Interviewer: What surface does this 70-residue minibinder cover on its target, the ribonuclease VapC20 from Planctomycetota?

The target sequence is: MKCVFADTSYYIALVNPDDCAHDKAARWLLGQTGRVKTTEYVLLEVGNSLSKVIDKPAFARLIDRIGTDPATEVIPASLDLFDAGCRLHRKRLDKDWSLTDCISFVVMRREGLKEALTADKHFEQAGFTKLL

The starting binder is: MVEAVKARLRELGEKYVDRHEANLIMLLFLADAFRAGPFTPEEKAELTEFYLDLNRVVSATRHARERARQ

In silico complex, binder last:
Amino acid sequence: MKCVFADTSYYIALVNPDDCAHDKAARWLLGQTGRVKTTEYVLLEVGNSLSKVIDKPAFARLIDRIGTDPATEVIPASLDLFDAGCRLHRKRLDKDWSLTDCISFVVMRREGLKEALTADKHFEQAGFTKLL
Amino acid sequence: MVEAVKARLRELGEKYVDRHEANLIMLLFLADAFRAGPFTPEEKAELTEFYLDLNRVVSATRHARERARQ
Repeated sequence: MKCVFADTSYYIALVNPDDCAHDKAARWLLGQTGRVKTTEYVLLEVGNSLSKVIDKPAFARLIDRIGTDPATEVIPASLDLFDAGCRLHRKRLDKDWSLTDCISFVVMRREGLKEALTADKHFEQAGFTKLL
Repeated sequence: MVEAVKARLRELGEKYVDRHEANLIMLLFLADAFRAGPFTPEEKAELTEFYLDLNRVVSATRHARERARQ
């Protein structure tokens, strides 16, 4: 059993049953046997996506679950990660990689993670395996 | 035990106005049940499909009501 990285699109897919990746994301969670790593930058994006008043309770429940789940590790935001992400973002002017993606790629490389819960093709472009 | 979980999922799906919250609560309840309960792989598959089907029906019903109000 391996540790995998969880991207913004995974959490959005879990919350929104109309998301095209919802079934895959839900099945992965329900069959989960391994650990998950994510970042505060990913969770910031999720929270921003769930900003409508009607969606705020869903985000609150999600963040509470993530905070208490022993199988999920949330890597804190830090100047080191932000700077490393910015360096990658500047280095790859040939790619449409967001800053959040760049930070995620830095984390995955540092942690030796090969697989990501993501629907985002940019993870494949960066050399990682998409699970969704 | 499977039927009790299904009954609870229906209750949770109807309790909340926001479907994102309702869906998430159902999903997290089912995940907890799988971790705690002695369900066989076949029972887990059955409950997983029931949950996914329930979401599909709820979504279709809400969309139909929105169109009727337009």

Designer: It covers several helices and neighbouring loops, where a patch of leucine, valine and alanine is bordered by arginines and aspartates. The binder lays its second and third helices across this surface. All the structures and outcomes here are computed predictions, and none comes from a measurement.

Interviewer: In the model, does the binder mutation His63Lys tighten or loosen the complex?

Designer: Neither; the modelled complex is about as tight as the starting one. His63, on the binder's third helix, only grazes target Asp18. Lysine forms a salt bridge with it, but exposed charge pairs often gain little over their interactions with water, which may apply here.

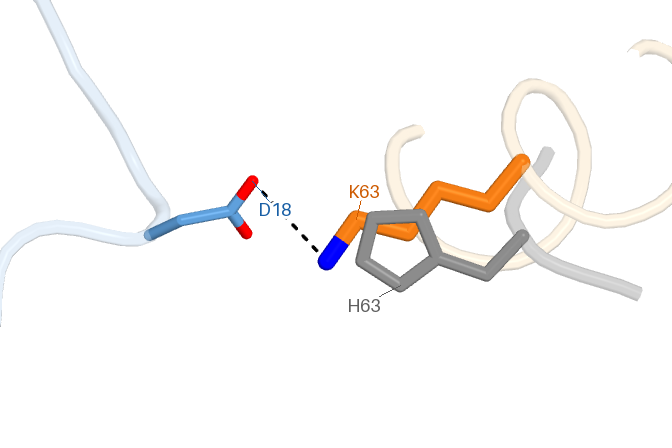
Binder mutation His63Lys beside target Asp18, with the old side chain in gray, the new one in orange and the target in blue. In every panel, a dashed line is a polar contact in that particular model; some don't hold up in repeat predictions, and the text doesn't count them.

Interviewer: Does Ser59Asp disrupt association with the target?

Designer: No, predicted association is essentially unaffected. Binder Ser59, also on the third helix, hydrogen-bonds to target Asp18. Aspartate gives up that bond and brings like charges together, so the contacts alone don't explain why it is tolerated.

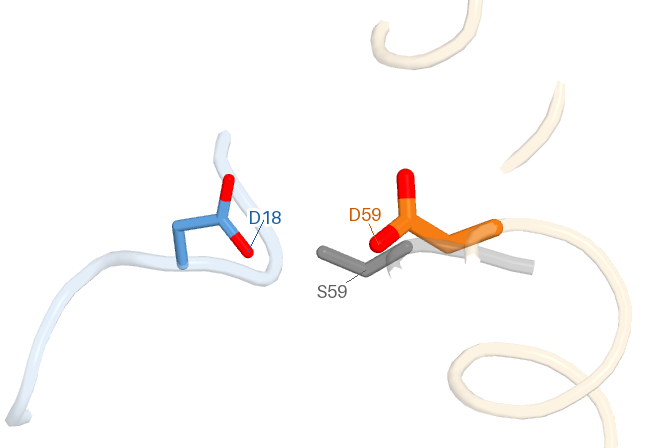
Binder mutation Ser59Asp with target Asp18.

Interviewer: Would one expect the Asn23Ser design to bind less well than the current lead?

Designer: No, comparable binding is expected. Asn23, on the binder's second helix, hydrogen-bonds to the backbone of target Leu14 and Val15 and rests against Pro17. Serine keeps only the proline contact. Elsewhere, binder Tyr51 gains packing against target His22, while contacts from binder Leu27, Leu52 and Ser59 to target Leu14, Arg27 and Asp18, respectively, drop away.

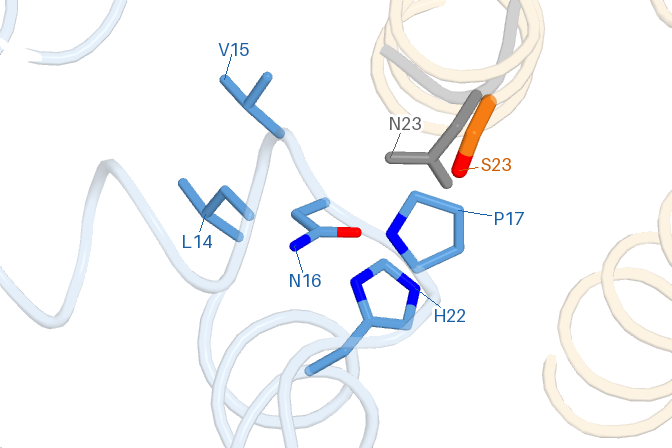
Binder mutation Asn23Ser with target Leu14, Val15 and Pro17.

Interviewer: Is Ser59Thr predicted to bring about stronger binding?

Designer: No, predicted binding roughly matches the current lead. Threonine retains a hydroxyl but loses the hydrogen bond, just brushing target Pro17 and Asp18. Together with the aspartate result, this suggests that the serine's bond contributes little.

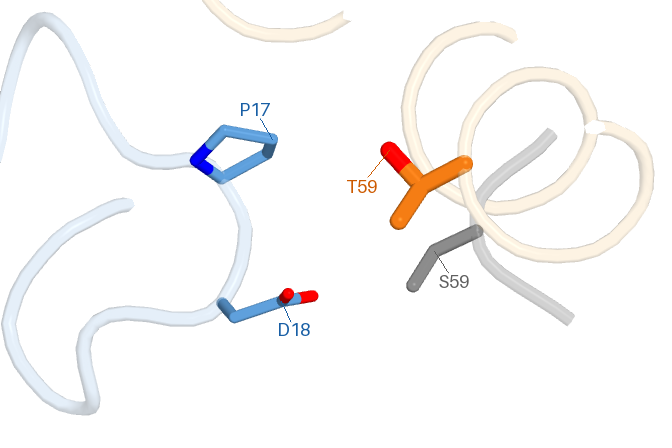
Binder mutation Ser59Thr with target Pro17 and Asp18.

Interviewer: Does Arg35Gln make the association less stable?

Designer: No, computed stability is about the same. Arg35, on the binder's second helix, sits near the similarly charged target Arg65. Glutamine removes that potential repulsion but finds no lasting contact of its own, and binder Ser59 loses its bond to target Asp18.

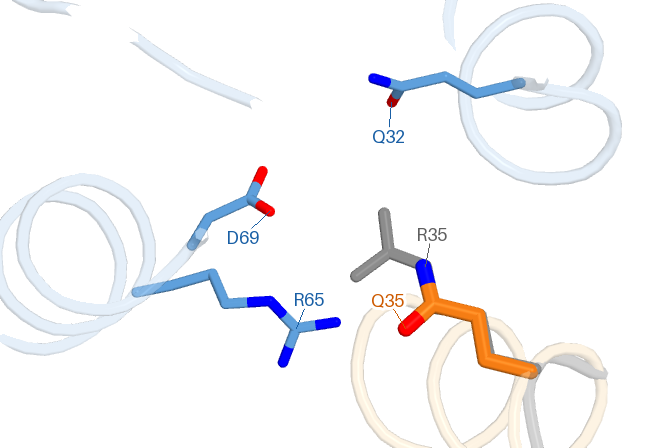
Binder mutation Arg35Gln with target Gln32, Arg65 and Asp69.

Interviewer: Does His20Arg tighten the modelled complex or loosen it?

Designer: Neither, according to the prediction. His20, early in the binder's second helix, lies against target Val15 and Asn16 and hydrogen-bonds to Asn16 and Asp55. Arginine keeps the packing and makes a salt bridge to Asp55, apparently an even trade of polar interactions. Binder Glu21 also stops packing against target Arg61, and binder Ser59 loses its hydrogen bond.

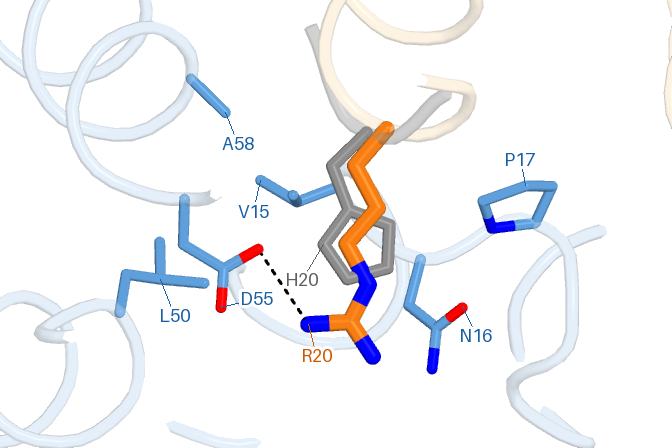
Binder mutation His20Arg with target Val15, Asn16 and Asp55.

Interviewer: Does Ala31Leu disrupt the association?

Designer: No, the modelled association is much as before. Ala31, on the binder's second helix, scarcely reaches target Leu30 and Arg65, whereas leucine settles against target Leu29 and Leu30. That nonpolar match may be offset by losses elsewhere, since binder Leu27 parts from target Ala26 and binder Ser59 no longer bonds to target Asp18.

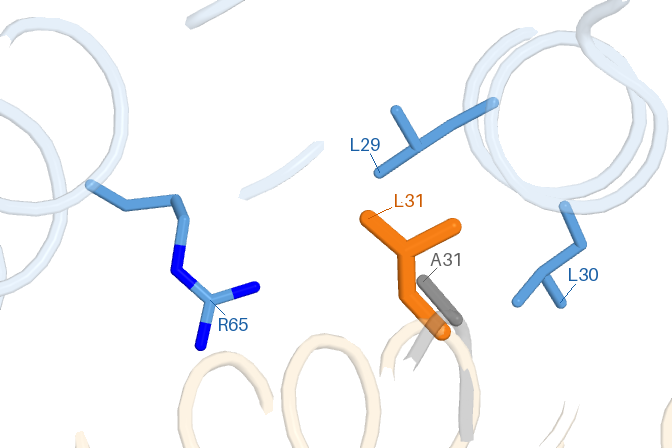
Binder mutation Ala31Leu with target Leu29, Leu30 and Arg65.

Interviewer: Is the Glu21Gln design predicted to bind less well than the current lead?

Designer: No, similar binding is predicted. Glu21, on the binder's second helix, contacts target Pro57, Ala58 and Arg61, forming a salt bridge with the arginine. Neutral glutamine only skims these residues. Binder Leu28 gains contact with target Arg61, which might compensate. The starting design is still the current lead.

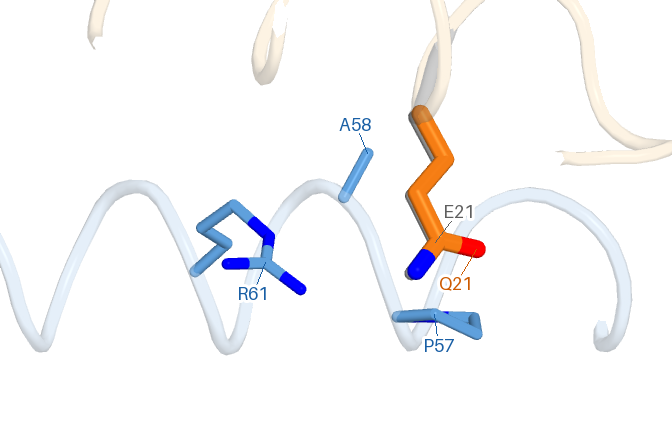
Binder mutation Glu21Gln with target Pro57, Ala58 and Arg61.

Interviewer: Does His20Ile give stronger predicted binding than the current lead?

Designer: Yes, stronger binding is predicted, and this design becomes the current lead. Isoleucine gives up histidine's contacts with target Val15, Asn16 and Asp55 and sits against target Ile54. The preceding binder loop changes its contacts too: binder Asp18 leaves target Ile54 and is no longer near the negative target Asp55, while binder Arg19 loses its salt bridge with target Asp18.

Pairing nonpolar side chains avoids the cost of stripping water from polar groups, which could explain why isoleucine helps where arginine does not. Relief of the repulsion between aspartates may also contribute.

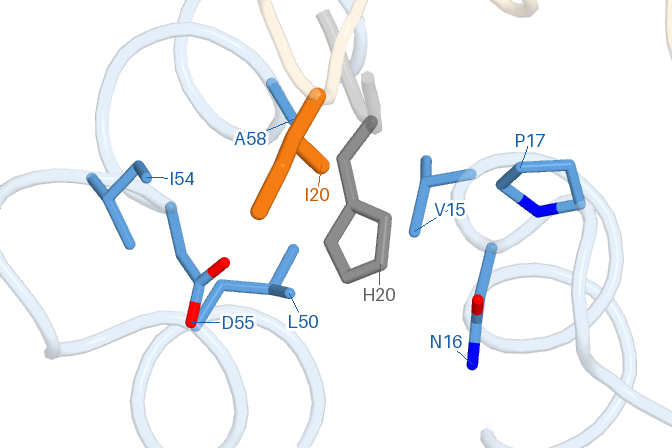
Binder mutation His20Ile with target Val15, Asn16, Ile54 and Asp55.

Interviewer: With Ile20 carried forward, does His63Lys make the association less stable?

Designer: No, predicted stability stays about level. In this background, binder His63 already hydrogen-bonds to target Asp18. Lysine substitutes a salt bridge, exchanging one polar contact for another with no evident advantage.

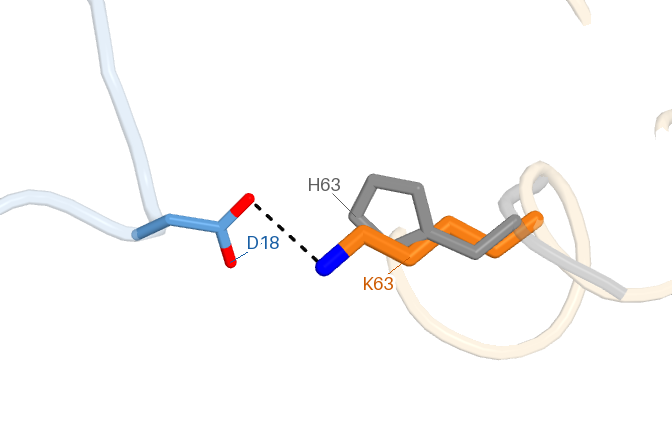
Binder mutation His63Lys with target Asp18.

Interviewer: Is the modelled complex tighter or looser with Asn55Asp?

Designer: Neither; it is practically unchanged in the model. Asn55, on the binder's third helix, now hydrogen-bonds to target His22. Aspartate has nearly the same shape and preserves that bond, which probably accounts for the tolerance, although binder Leu24 loses contact with target Ala58.

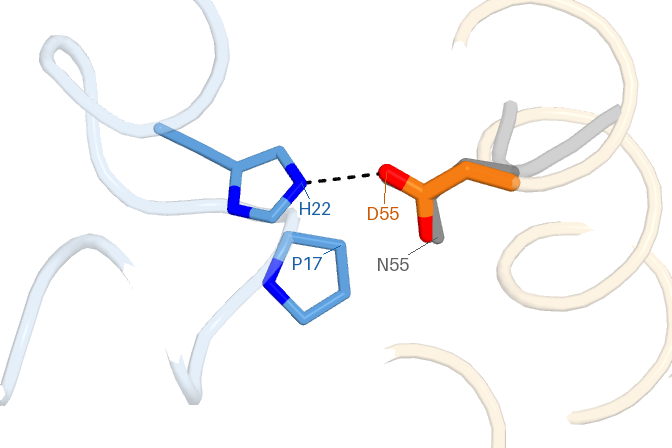
Binder mutation Asn55Asp with target Pro17 and His22.

Interviewer: Does Ile25Asp disrupt the binder's hold on the target?

Designer: No, the predicted hold is about the same. Ile25, on the binder's second helix, leans against target Arg61, and aspartate forms a salt bridge with it instead. Arginine offers both a hydrocarbon stem and a charged tip, so either partner may suit it. New contacts from binder Ile20 to target Pro17 and from binder Glu21 to target Pro57 bring no clear gain.

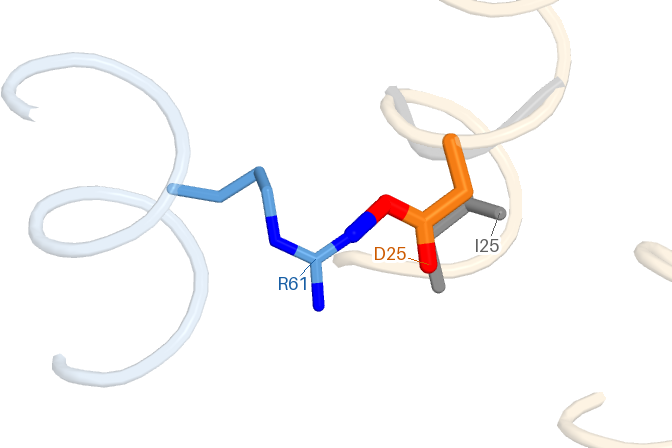
Binder mutation Ile25Asp with target Arg61.

Interviewer: Would the Leu24Phe design be expected to bind less well?

Designer: No, it is expected to bind comparably. Leu24, on the binder's second helix, nestles among target Val15, Ala58, Arg61 and Leu62. Phenylalanine trades the Ala58 contact for one with target Leu14. This largely nonpolar site seems to accommodate a ring without rewarding the extra bulk.

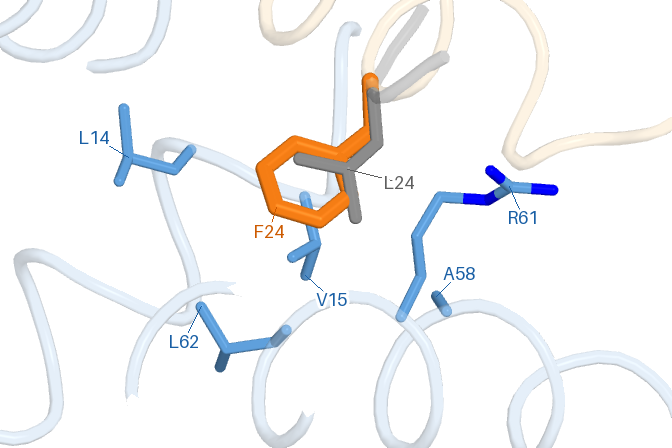
Binder mutation Leu24Phe with target Leu14, Val15, Ala58, Arg61 and Leu62.

Interviewer: Is Thr48Asn expected to bring about stronger binding?

Designer: No, predicted binding is far weaker. Thr48, on the binder's third helix, rests on target Leu30, and so does asparagine. Binder Leu24 loses contact with target Ala58, but that also happens harmlessly with Asn55Asp, so the contacts don't explain the large drop. One possibility is that threonine's methyl group suits the leucine surface much better than a polar amide does. Threonine stays.

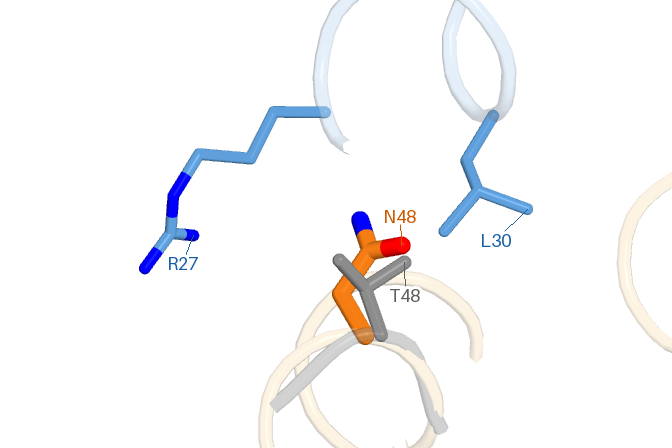
Binder mutation Thr48Asn with target Arg27 and Leu30.

Interviewer: Does Asn23Ser, now alongside Ile20, make the association less stable?

Designer: No, the computed association becomes more stable, and this design is the new current lead. Both side chains lie against target Pro17, and with serine, binder Arg62 gains a salt bridge to target Asp18.

The same mutation is neutral in the starting design, where it removes hydrogen bonds to the target backbone. With Ile20 present, asparagine already lacks those bonds, so shrinking it may sacrifice less. A mutation's value can depend on its neighbours.

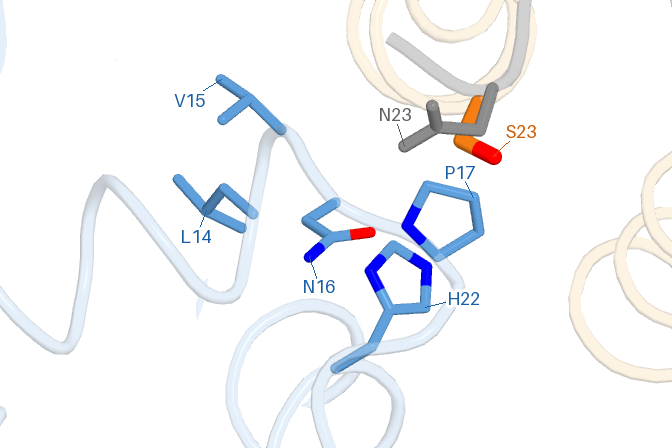
Binder mutation Asn23Ser with target Leu14, Val15 and Pro17.

Interviewer: With Ile20 and Ser23 retained, does Leu28Lys tighten or loosen the complex?

Designer: It loosens the modelled complex, so leucine stays. Leu28, on the binder's second helix, lies along target Arg65. Lysine does too, but brings a positive charge to a positive residue. Binder Asp32 loses its salt bridge with that arginine, and binder Arg35 is no longer close to it. The added charge and lost bridge plausibly outweigh that relief and the new packing of binder Glu21 against target Arg61.

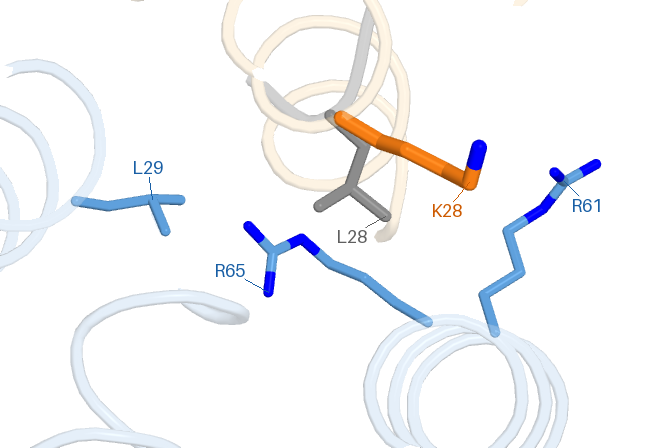
Binder mutation Leu28Lys with target Leu29, Arg61 and Arg65.

Interviewer: Does Arg19Leu disrupt association?

Designer: No, association is predicted to be largely unaffected. In the current lead, Arg19 in the binder's loop makes only glancing contact with target Pro57, and leucine has no consistent target partner. There appears to be little to lose here.

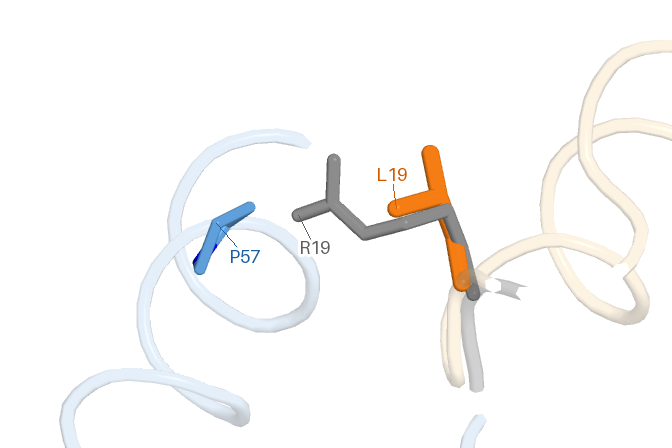
Binder mutation Arg19Leu with target Pro57.

Interviewer: In this background, would the Ser59Thr design be expected to bind less well?

Designer: No, comparable binding is predicted. Binder Ser59 now only just reaches target Pro17. Threonine, with its extra methyl group, makes fuller contact with the ring, but apparently adds too little to matter.

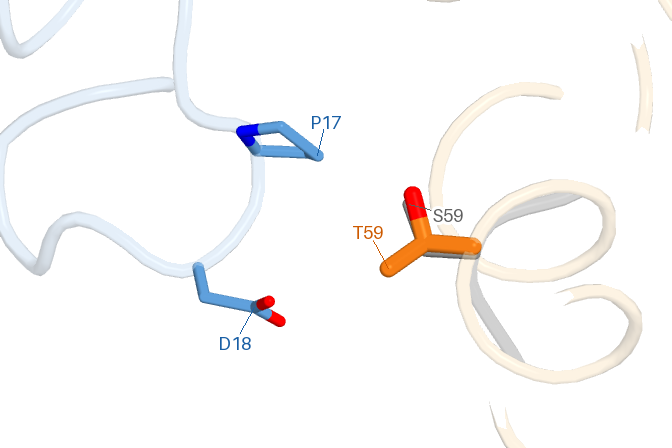
Binder mutation Ser59Thr with target Pro17 and Asp18.

Interviewer: Which design comes out best overall?

Designer: The one carrying His20Ile and Asn23Ser. It is predicted to bind better than the starting design, and its interface is modelled with confidence.

Its sequence is: MVEAVKARLRELGEKYVDRIEASLIMLLFLADAFRAGPFTPEEKAELTEFYLDLNRVVSATRHARERARQ

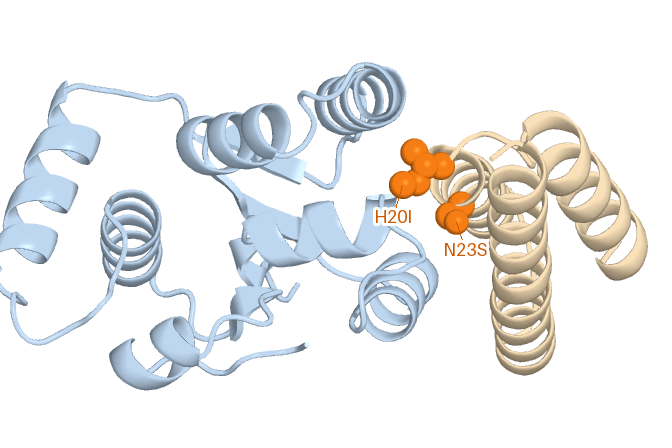
The whole final complex, with the target in pale blue, the binder in pale orange and the side chains from His20Ile and Asn23Ser as orange spheres.

Interviewer: What does this target want from a binder?

Designer: The predictions favor a nonpolar centre with a polar rim. On the binder's second helix, Leu24 meets target Val15, Arg61 and Leu62, and phenylalanine serves about as well. Binder Leu27 covers target Ala26, Leu29 and Leu30, and binder Leu30, Phe34 and Thr48 also gather around target Leu30.

At the rim, binder Asp32, Arg35, Glu49, Arg56 and Arg62 pair with target Arg65, Asp69, Arg27, Asp23 and Asp18, respectively, while binder Tyr51 and Asn55 hydrogen-bond to target His22. Many of these central and rim positions are never varied, so their individual worth is uncertain.

The clearest predicted preferences are for nonpolar isoleucine at binder position 20 and, alongside it, small serine at 23, although Ile20 is not among the final model's steady contacts and may act indirectly. Adding a salt bridge at binder position 25 or 63, or bulk at 31, earns nothing evident. The predictions favor keeping threonine at 48 and an uncharged leucine at 28, avoiding asparagine at the former, against target Leu30, and a positive charge at the latter, beside target Arg65.